# Minibinder designs against endoribonuclease YbeY

The target is endoribonuclease YbeY from Alphaproteobacteria.

Target sequence: MSVDLIMEDARWKTLDLMQIVNNAFNATLWQLNLKSENFICCVLACSNNKIKDLNIQFRGKNTYTNVLSFPSKVKLHEVKNRSKSESYVEPYELGDIAIAYEVCENEAASSQIEFEDHVCHLIIHSVLHLLGYDHEEEKNASEMEKIEVQVLANLGIDDPYM

Starting binder sequence: GFSDLTAEAIMEYLAIFRHFRRIERIARENPDDEEIQALYREALEIFQDFLEAFEGGELSNGAEQYEAVADRLEAILERAREIARSR

Backbone model:
Amino acid sequence: MSVDLIMEDARWKTLDLMQIVNNAFNATLWQLNLKSENFICCVLACSNNKIKDLNIQFRGKNTYTNVLSFPSKVKLHEVKNRSKSESYVEPYELGDIAIAYEVCENEAASSQIEFEDHVCHLIIHSVLHLLGYDHEEEKNASEMEKIEVQVLANLGIDDPYM
Amino acid sequence: GFSDLTAEAIMEYLAIFRHFRRIERIARENPDDEEIQALYREALEIFQDFLEAFEGGELSNGAEQYEAVADRLEAILERAREIARSR
Repeated sequence: MSVDLIMEDARWKTLDLMQIVNNAFNATLWQLNLKSENFICCVLACSNNKIKDLNIQFRGKNTYTNVLSFPSKVKLHEVKNRSKSESYVEPYELGDIAIAYEVCENEAASSQIEFEDHVCHLIIHSVLHLLGYDHEEEKNASEMEKIEVQVLANLGIDDPYM
Repeated sequence: GFSDLTAEAIMEYLAIFRHFRRIERIARENPDDEEIQALYREALEIFQDFLEAFEGGELSNGAEQYEAVADRLEAILERAREIARSR
């Protein structure tokens, strides 16, 4: 198991969240030609209030958000260099993801998309962040979105950017 | 309970799991290495004692106790990594 799922908010039990997270994690890494078994990640499925506490403490922002990503010291270069030739592969810590129930539910409703599909997209997005992708520049944002759309399509999920 | 933990305590709680899972993986991949297996047994005892104390309500809501456990497991992890890379 490459992902540990920790439920702080019981409302997340209304989804098969472990399957959504595993599918998103595995599909993203497969798209990038990475073996998911070589990585460790923790996902905290929480409330708005808990993610706000995290946002205050680690980002200095007193606001709710849908996801937070806490990358470890894993670098994309190190991930690529541990490729297919090694018989022993020490798993890399990607880091941690926090995802807030209420923000994600409200976003899905406002955008008229399935809640499960929105959660899946946000996890894909967060995994890409943990791998070192960013979207601060227009070029980088376009590349990241292309990967997200491809991964979602492989999972049978419509392009959220249409 | 878990919902009562501070933000810092939660992050240390997550780190405890990450460190232990990594030690467990190194031990599984090196079943005949006596040094790595001893490190795994040490980590397992620490992790089990931690879970029992947490489930028993013996840990505070602040980060200090969680950080101490995470640091112990991280030290074991680094030693296991050094041995595994030298093989």

All structures and mutational effects here are computed predictions, not experimental measurements.

## Helix 1 and the N-terminal loop

How does M11Q change binding to the target? It is predicted to erode binding, so the starting design remains the current lead. M11, on the binder's first helix, lies against target F58, F70 and D96, whereas the glutamine variant cannot be placed reliably. Glutamine has a similar length but ends in a polar amide, probably a poor partner for two aromatic rings.

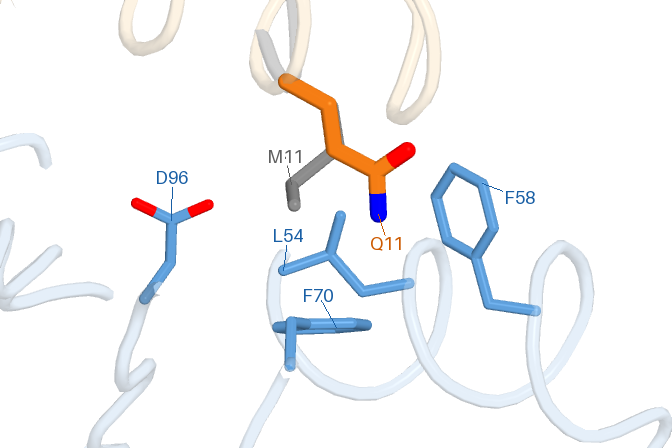
M11Q overlaid on the earlier pose near target L54, F58, F70 and D96, with the old side chain gray, the new one orange and target residues blue. These views use one predicted model apiece and draw its polar contacts as dashes; the discussion ignores those that don't recur across predictions.

Does the F2L design retain less affinity than the current lead? No, it is predicted to hold far more, and it becomes the current lead. In the binder's N-terminal loop, F2 touches target I6, E8 and L44, while leucine keeps only I6 and E8. Binder S3 now forms a hydrogen bond with target E8, and binder I10 meets target L44. The smaller hydrophobic side chain may let its neighbors settle closer to the target.

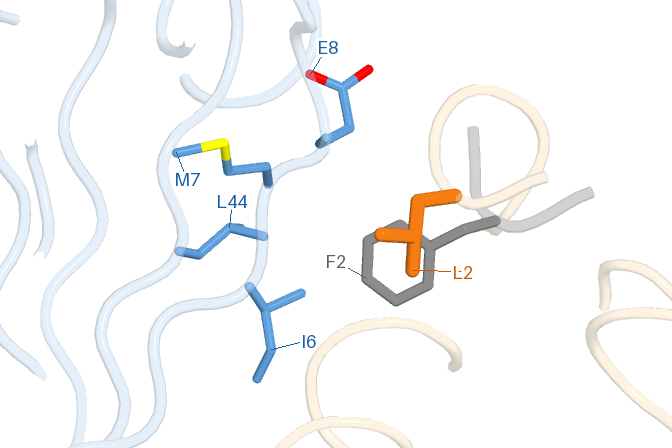
F2L beside target I6, M7, E8 and L44.

What is the predicted effect of L2E + R81Y on binding, in brief? Strongly negative, and neither mutation is kept. In the current lead, binder L2 rests on target I6 and E8, and R81 on helix 3 forms a salt bridge with target E90. The double mutant has no dependable binding arrangement. Glutamate could be repelled by target E8, and tyrosine gives up the charge that pairs with E90, but this design cannot separate the two effects.

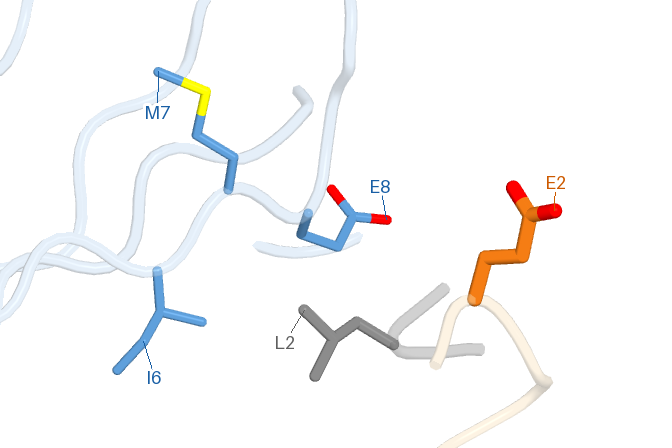
L2E overlaid on the earlier pose, with target I6, M7 and E8.

Is F17K a better binder, a worse binder or equivalent? A far worse binder, by prediction. F17 on helix 1 covers D4 and I6 on a target strand. Lysine keeps only the I6 contact, and binder L2 loses its own contact with I6. Although target D4 is acidic, no salt bridge to the lysine appears, which suggests that a broad nonpolar surface is worth more here than a positive charge.

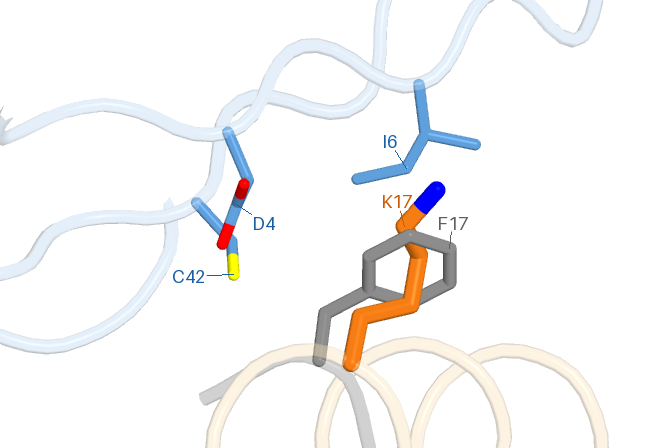
F17K with target D4, I6 and C42.

## The middle of helix 1

What is the expected effect of R21I on binding? It is expected to diminish binding greatly. Binder R21 lies along target D4 and I40 and makes a salt bridge with D4. With isoleucine, the binder's placement is uncertain. A short, branched hydrocarbon might suit I40, but it offers the aspartate no opposite charge, a likely reason for the loss.

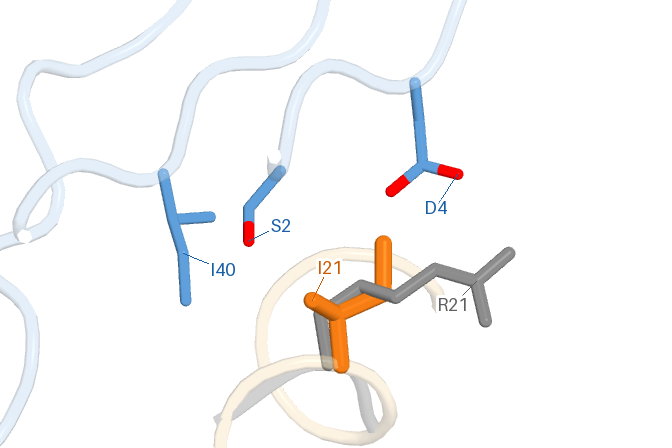
R21I overlaid on the earlier pose, near target S2, D4 and I40.

How, does R21A change binding? It sharply erodes predicted binding. Alanine only grazes target D4, the salt bridge and the contact with target I40 disappear, and the binder sits differently on the target. Two nonpolar side chains of different sizes both fare poorly, pointing to a need for charge and reach at this position.

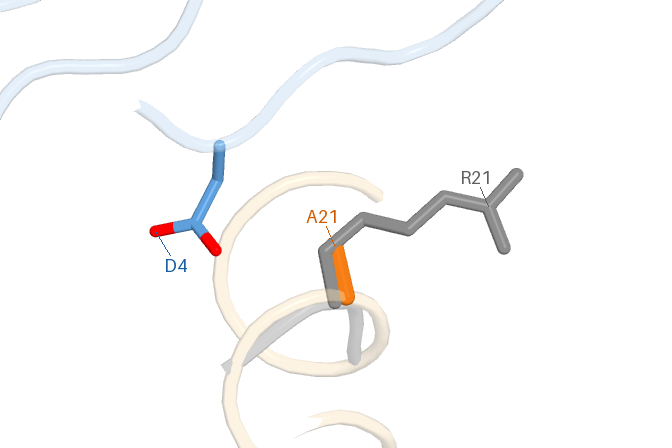
R21A beside target D4, with the old binder overlaid on the new pose.

Does R18G retain less affinity than the current lead? Yes, it is predicted to retain much less. Binder R18 stretches across target I40 and C42 and forms salt bridges with both E93 and D96. Glycine leaves only faint contact with I40, C42 and E93. Losing packing and charge pairing together plausibly explains the drop, and glycine may also loosen the helix.

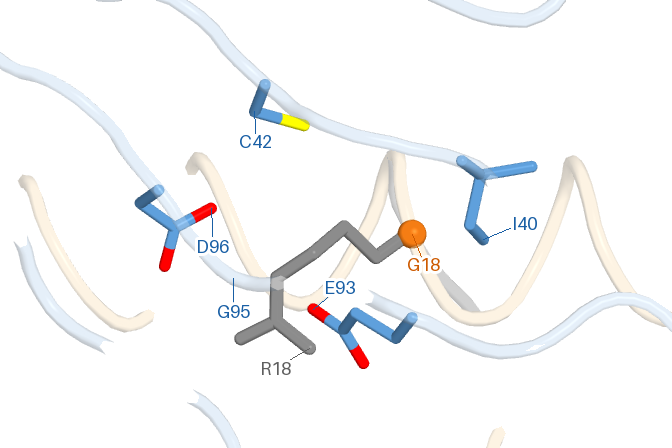
R18G among target I40, C42, E93, G95 and D96.

## The two ends of the interface

What is the predicted effect of A84V? Negative. A84, on the binder's third helix, sits against target Y88, while valine makes no lasting contact with the target. Added hydrophobic bulk need not add packing: the branched side chain may fit this spot less well, and valine is also less comfortable in a helix than alanine.

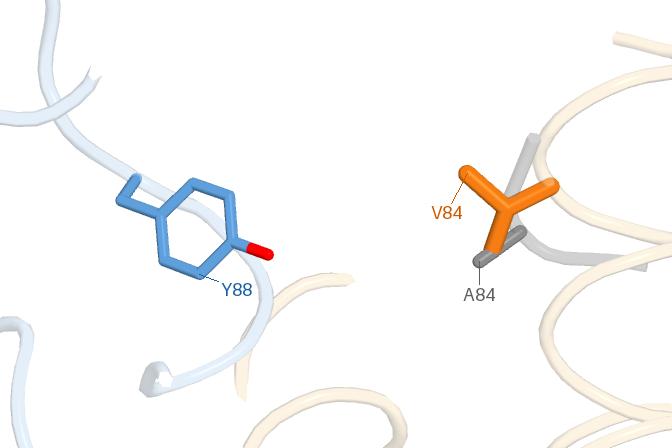
A84V next to target Y88.

How does L2R rate as a binder: better, worse or equivalent? It is predicted to be far worse. Binder L2 contacts target I6 and E8, and the arginine variant yields no trustworthy model of the complex. Arginine could in principle pair with E8, but the result suggests that compact nonpolar packing against I6 matters more.

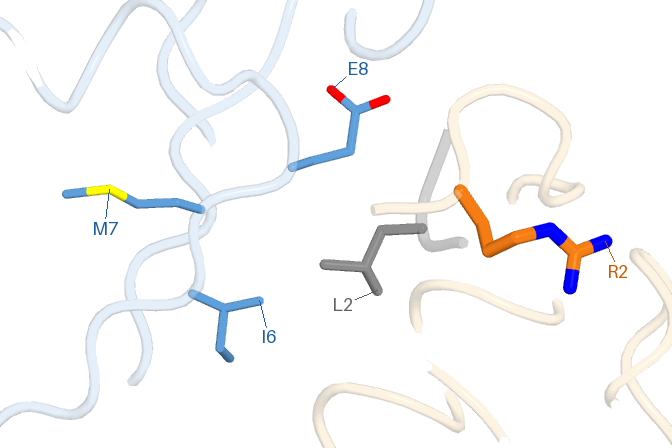
L2R with target I6, M7 and E8.

What should we expect E29R + R81K to do to binding? The pair is expected to enhance it, and both mutations join F2L in the current lead. On helix 1, E29 rests against target Y88, whereas R29 makes hydrogen bonds to target N38 and the backbone of E37. On helix 3, K81 still touches target E90 but lacks the salt bridge of R81. Binder R22 also loses contact with target I40. The new hydrogen bonds, or the removal of an acid near acidic target loops, could help, but neither mutation can be credited alone.

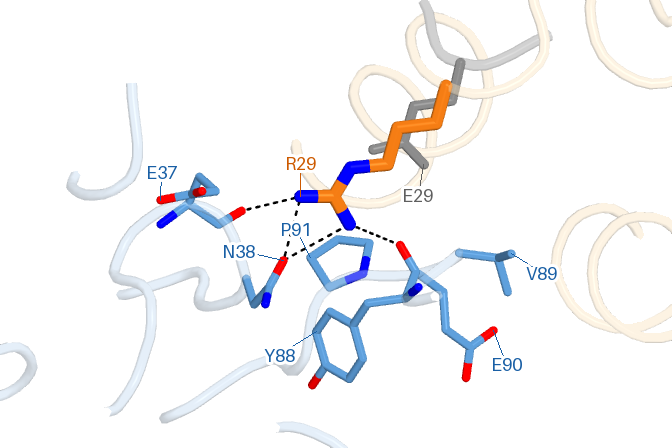
E29R with target E37, N38, Y88, V89, E90 and P91.

How does L2G alter binding to the target? It severely erodes predicted binding. Glycine removes the binder side chain that meets target I6 and E8, and no reliable placement emerges. If leucine improves on phenylalanine by being smaller, that benefit has a limit: the position still seems to need enough hydrocarbon to pack against the target.

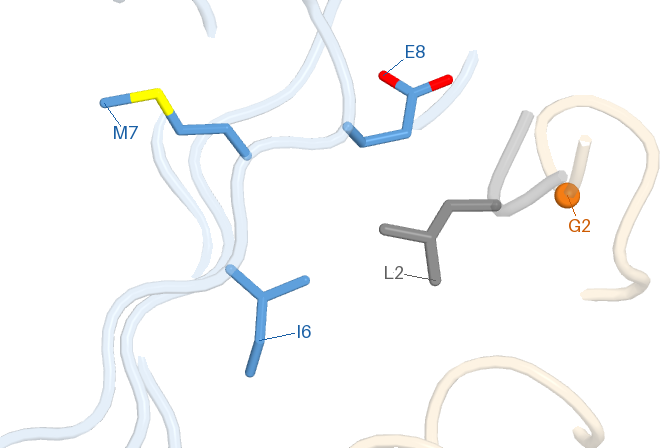
L2G near target I6, M7 and E8.

## The face over the target's strands

Does R18F hold less affinity than the current lead? Yes, its predicted affinity is far lower. Phenylalanine keeps the arginine's contacts with target I40, C42, E93, G95 and D96 and even adds C41, while binder R22 regains target I40. However, the salt bridges to E93 and D96 vanish. Binder M11 also loses target L54 and D96, and binder R29 loses its hydrogen bond to target E37. Together with R18G, this suggests that filling the space cannot replace pairing with the two acids.

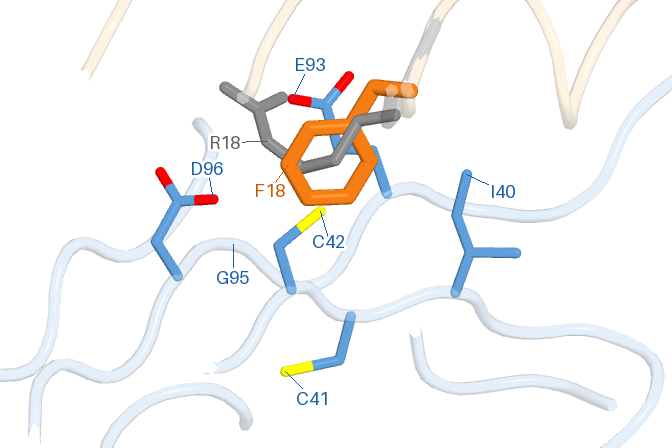
R18F among target I40, C41, C42, E93, G95 and D96.

What is the computed effect of L14Y, in short? Strongly negative. L14 on helix 1 fits among target I6, C42 and D96, and the tyrosine variant cannot be positioned with confidence. A larger, rigid ring with a hydroxyl tip probably overcrowds a site suited to leucine, though there are no reliable new contacts to confirm this.

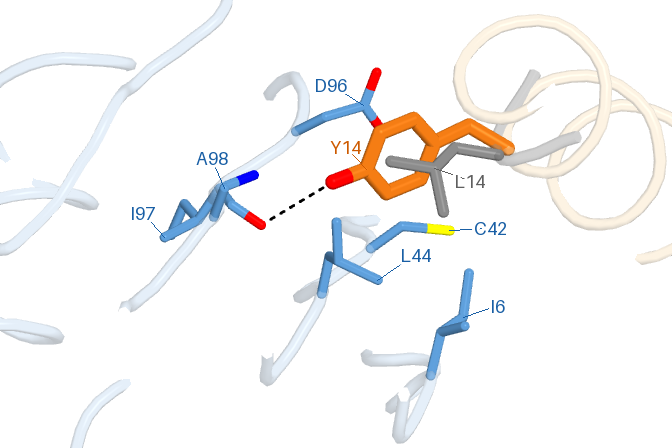
L14Y with target I6, C42, L44, D96, I97 and A98.

Does R21K make a better, worse or equivalent binder? A worse one, by prediction. Lysine preserves the salt bridge with target D4 and the packing against D4 and I40, and adds contact with target S2. Binder R22 also regains target I40, so the contacts do not explain the decline. The penalty is smaller than those seen earlier for isoleucine and alanine, consistent with charge supplying part of what arginine offers.

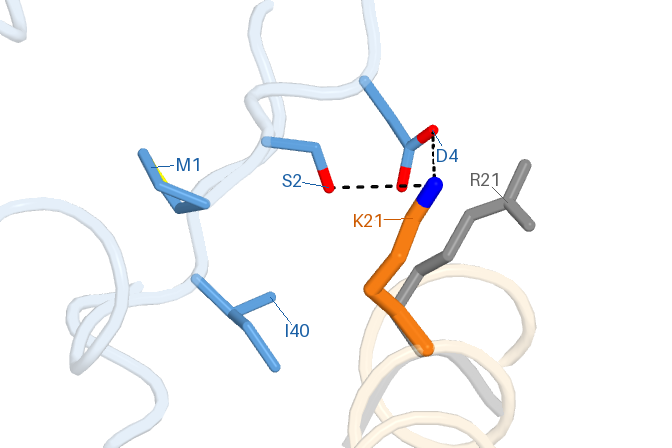
R21K beside target M1, S2, D4 and I40.

What effect is M11L expected to have on binding? Essentially none, and the current lead keeps methionine. Leucine maintains contact with target L54, F58 and F70 but not D96. Binder A7 gains contact with target D53, while binder E8 loses its hydrogen bond and packing with target Q57. Set beside M11Q, this suggests that the patch needs a hydrophobic partner but allows some variety in shape.

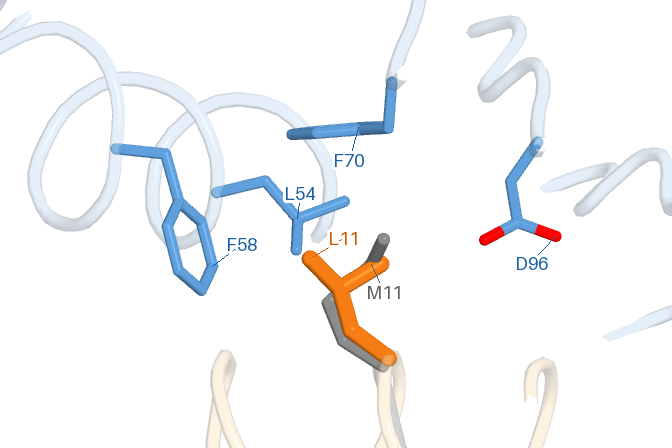
M11L with target L54, F58, F70 and D96.

## Helix 1 along the target's loops

How does H19N + R21K change binding? It is predicted to erode binding. Binder H19 makes a hydrogen bond to target E93, whereas asparagine finds no stable partner. K21 keeps the salt bridge to target D4 and the packing against D4 and I40, and adds a hydrogen bond to the backbone of target M1. Elsewhere, binder L2 loses target I6 and binder L14 loses target C42. Since R21K is unfavorable alone, this design does not establish a separate cost for H19N.

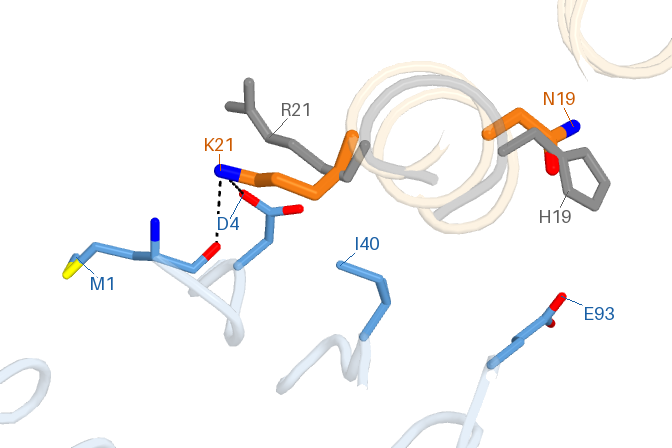
H19N + R21K with target M1, D4, I40 and E93.

Does R29Q retain less affinity than the current lead? No, it is predicted to retain about the same, and arginine stays. Glutamine gives up the hydrogen bonds to target E37 and N38, instead lying against target Y88 and P91 and bonding to the backbone of V89. Binder R22 regains target I40. One set of loop contacts appears to substitute for the other, so a positive charge seems optional at position 29.

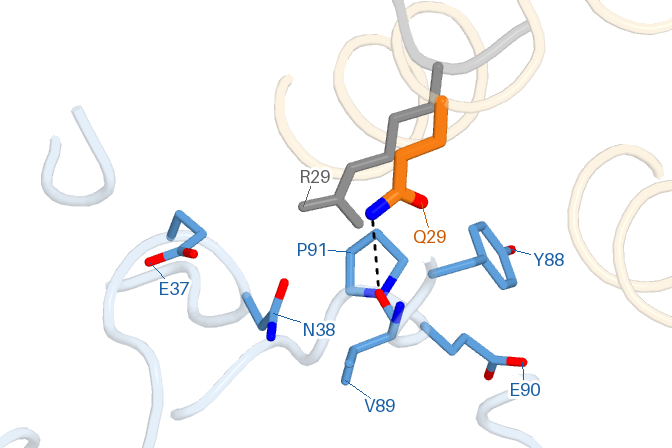
R29Q with target E37, N38, Y88, V89, E90 and P91.

What is the predicted effect of R22A? Positive, and this design becomes the current lead. Binder R22 forms a salt bridge with target E90, bonds to the backbone of P91 and lies against P91 and E93. Alanine merely brushes target I40, P91 and E93, so these contacts do not account for the gain. Alanine may favor the helix or ease crowding among the binder's nearby positive charges, but both ideas are conjecture.

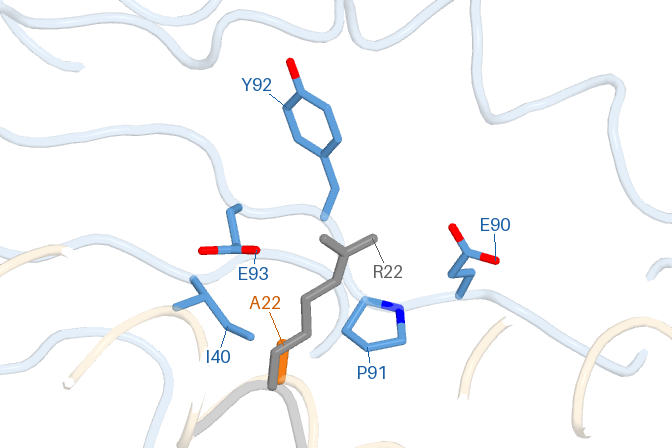
R22A beside target I40, E90, P91, Y92 and E93.

## The whole interface

The best design carries F2L + R22A + E29R + R81K. It is predicted to bind far better than the starting design, and its interface is modelled with confidence.

Final binder sequence: GLSDLTAEAIMEYLAIFRHFRAIERIARRNPDDEEIQALYREALEIFQDFLEAFEGGELSNGAEQYEAVADRLEAILERAKEIARSR

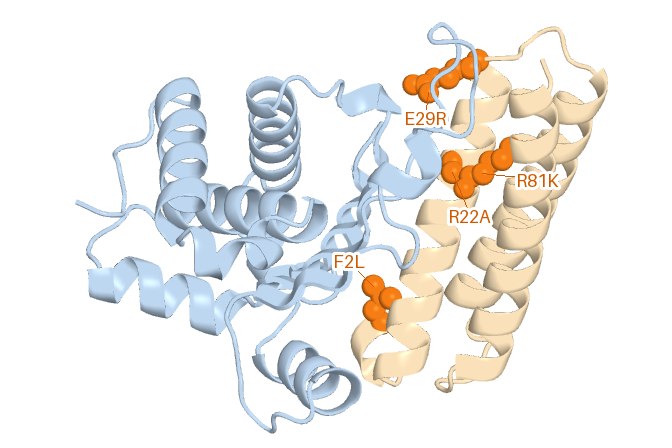
The final complex, with the target pale blue, the binder pale orange and the side chains that differ from the start as orange spheres.

The predictions favor a binder that lays well-sized hydrophobic side chains around target I6. Binder position 2 does best with leucine, and much less well with phenylalanine, arginine or glycine. Position 14 favors leucine over tyrosine, and position 17 phenylalanine over lysine. At position 11, facing target L54, F58 and F70, methionine or leucine serves, while polar glutamine is best avoided.

They also favor two arginines on helix 1: R18 paired with target E93 and D96, and R21 paired with target D4. Every uncharged replacement tried at these positions carries a large predicted cost, and even lysine falls short at 21.

Along the target's loops, the predictions favor alanine over arginine at binder position 22 and over valine at 84. Position 29 accepts arginine or glutamine alongside K81, which forms a salt bridge with target E90 in the final model. Not every possible salt bridge is worth keeping: the modelled interface depends on the arginines at 18 and 21, yet improves without the one at 22.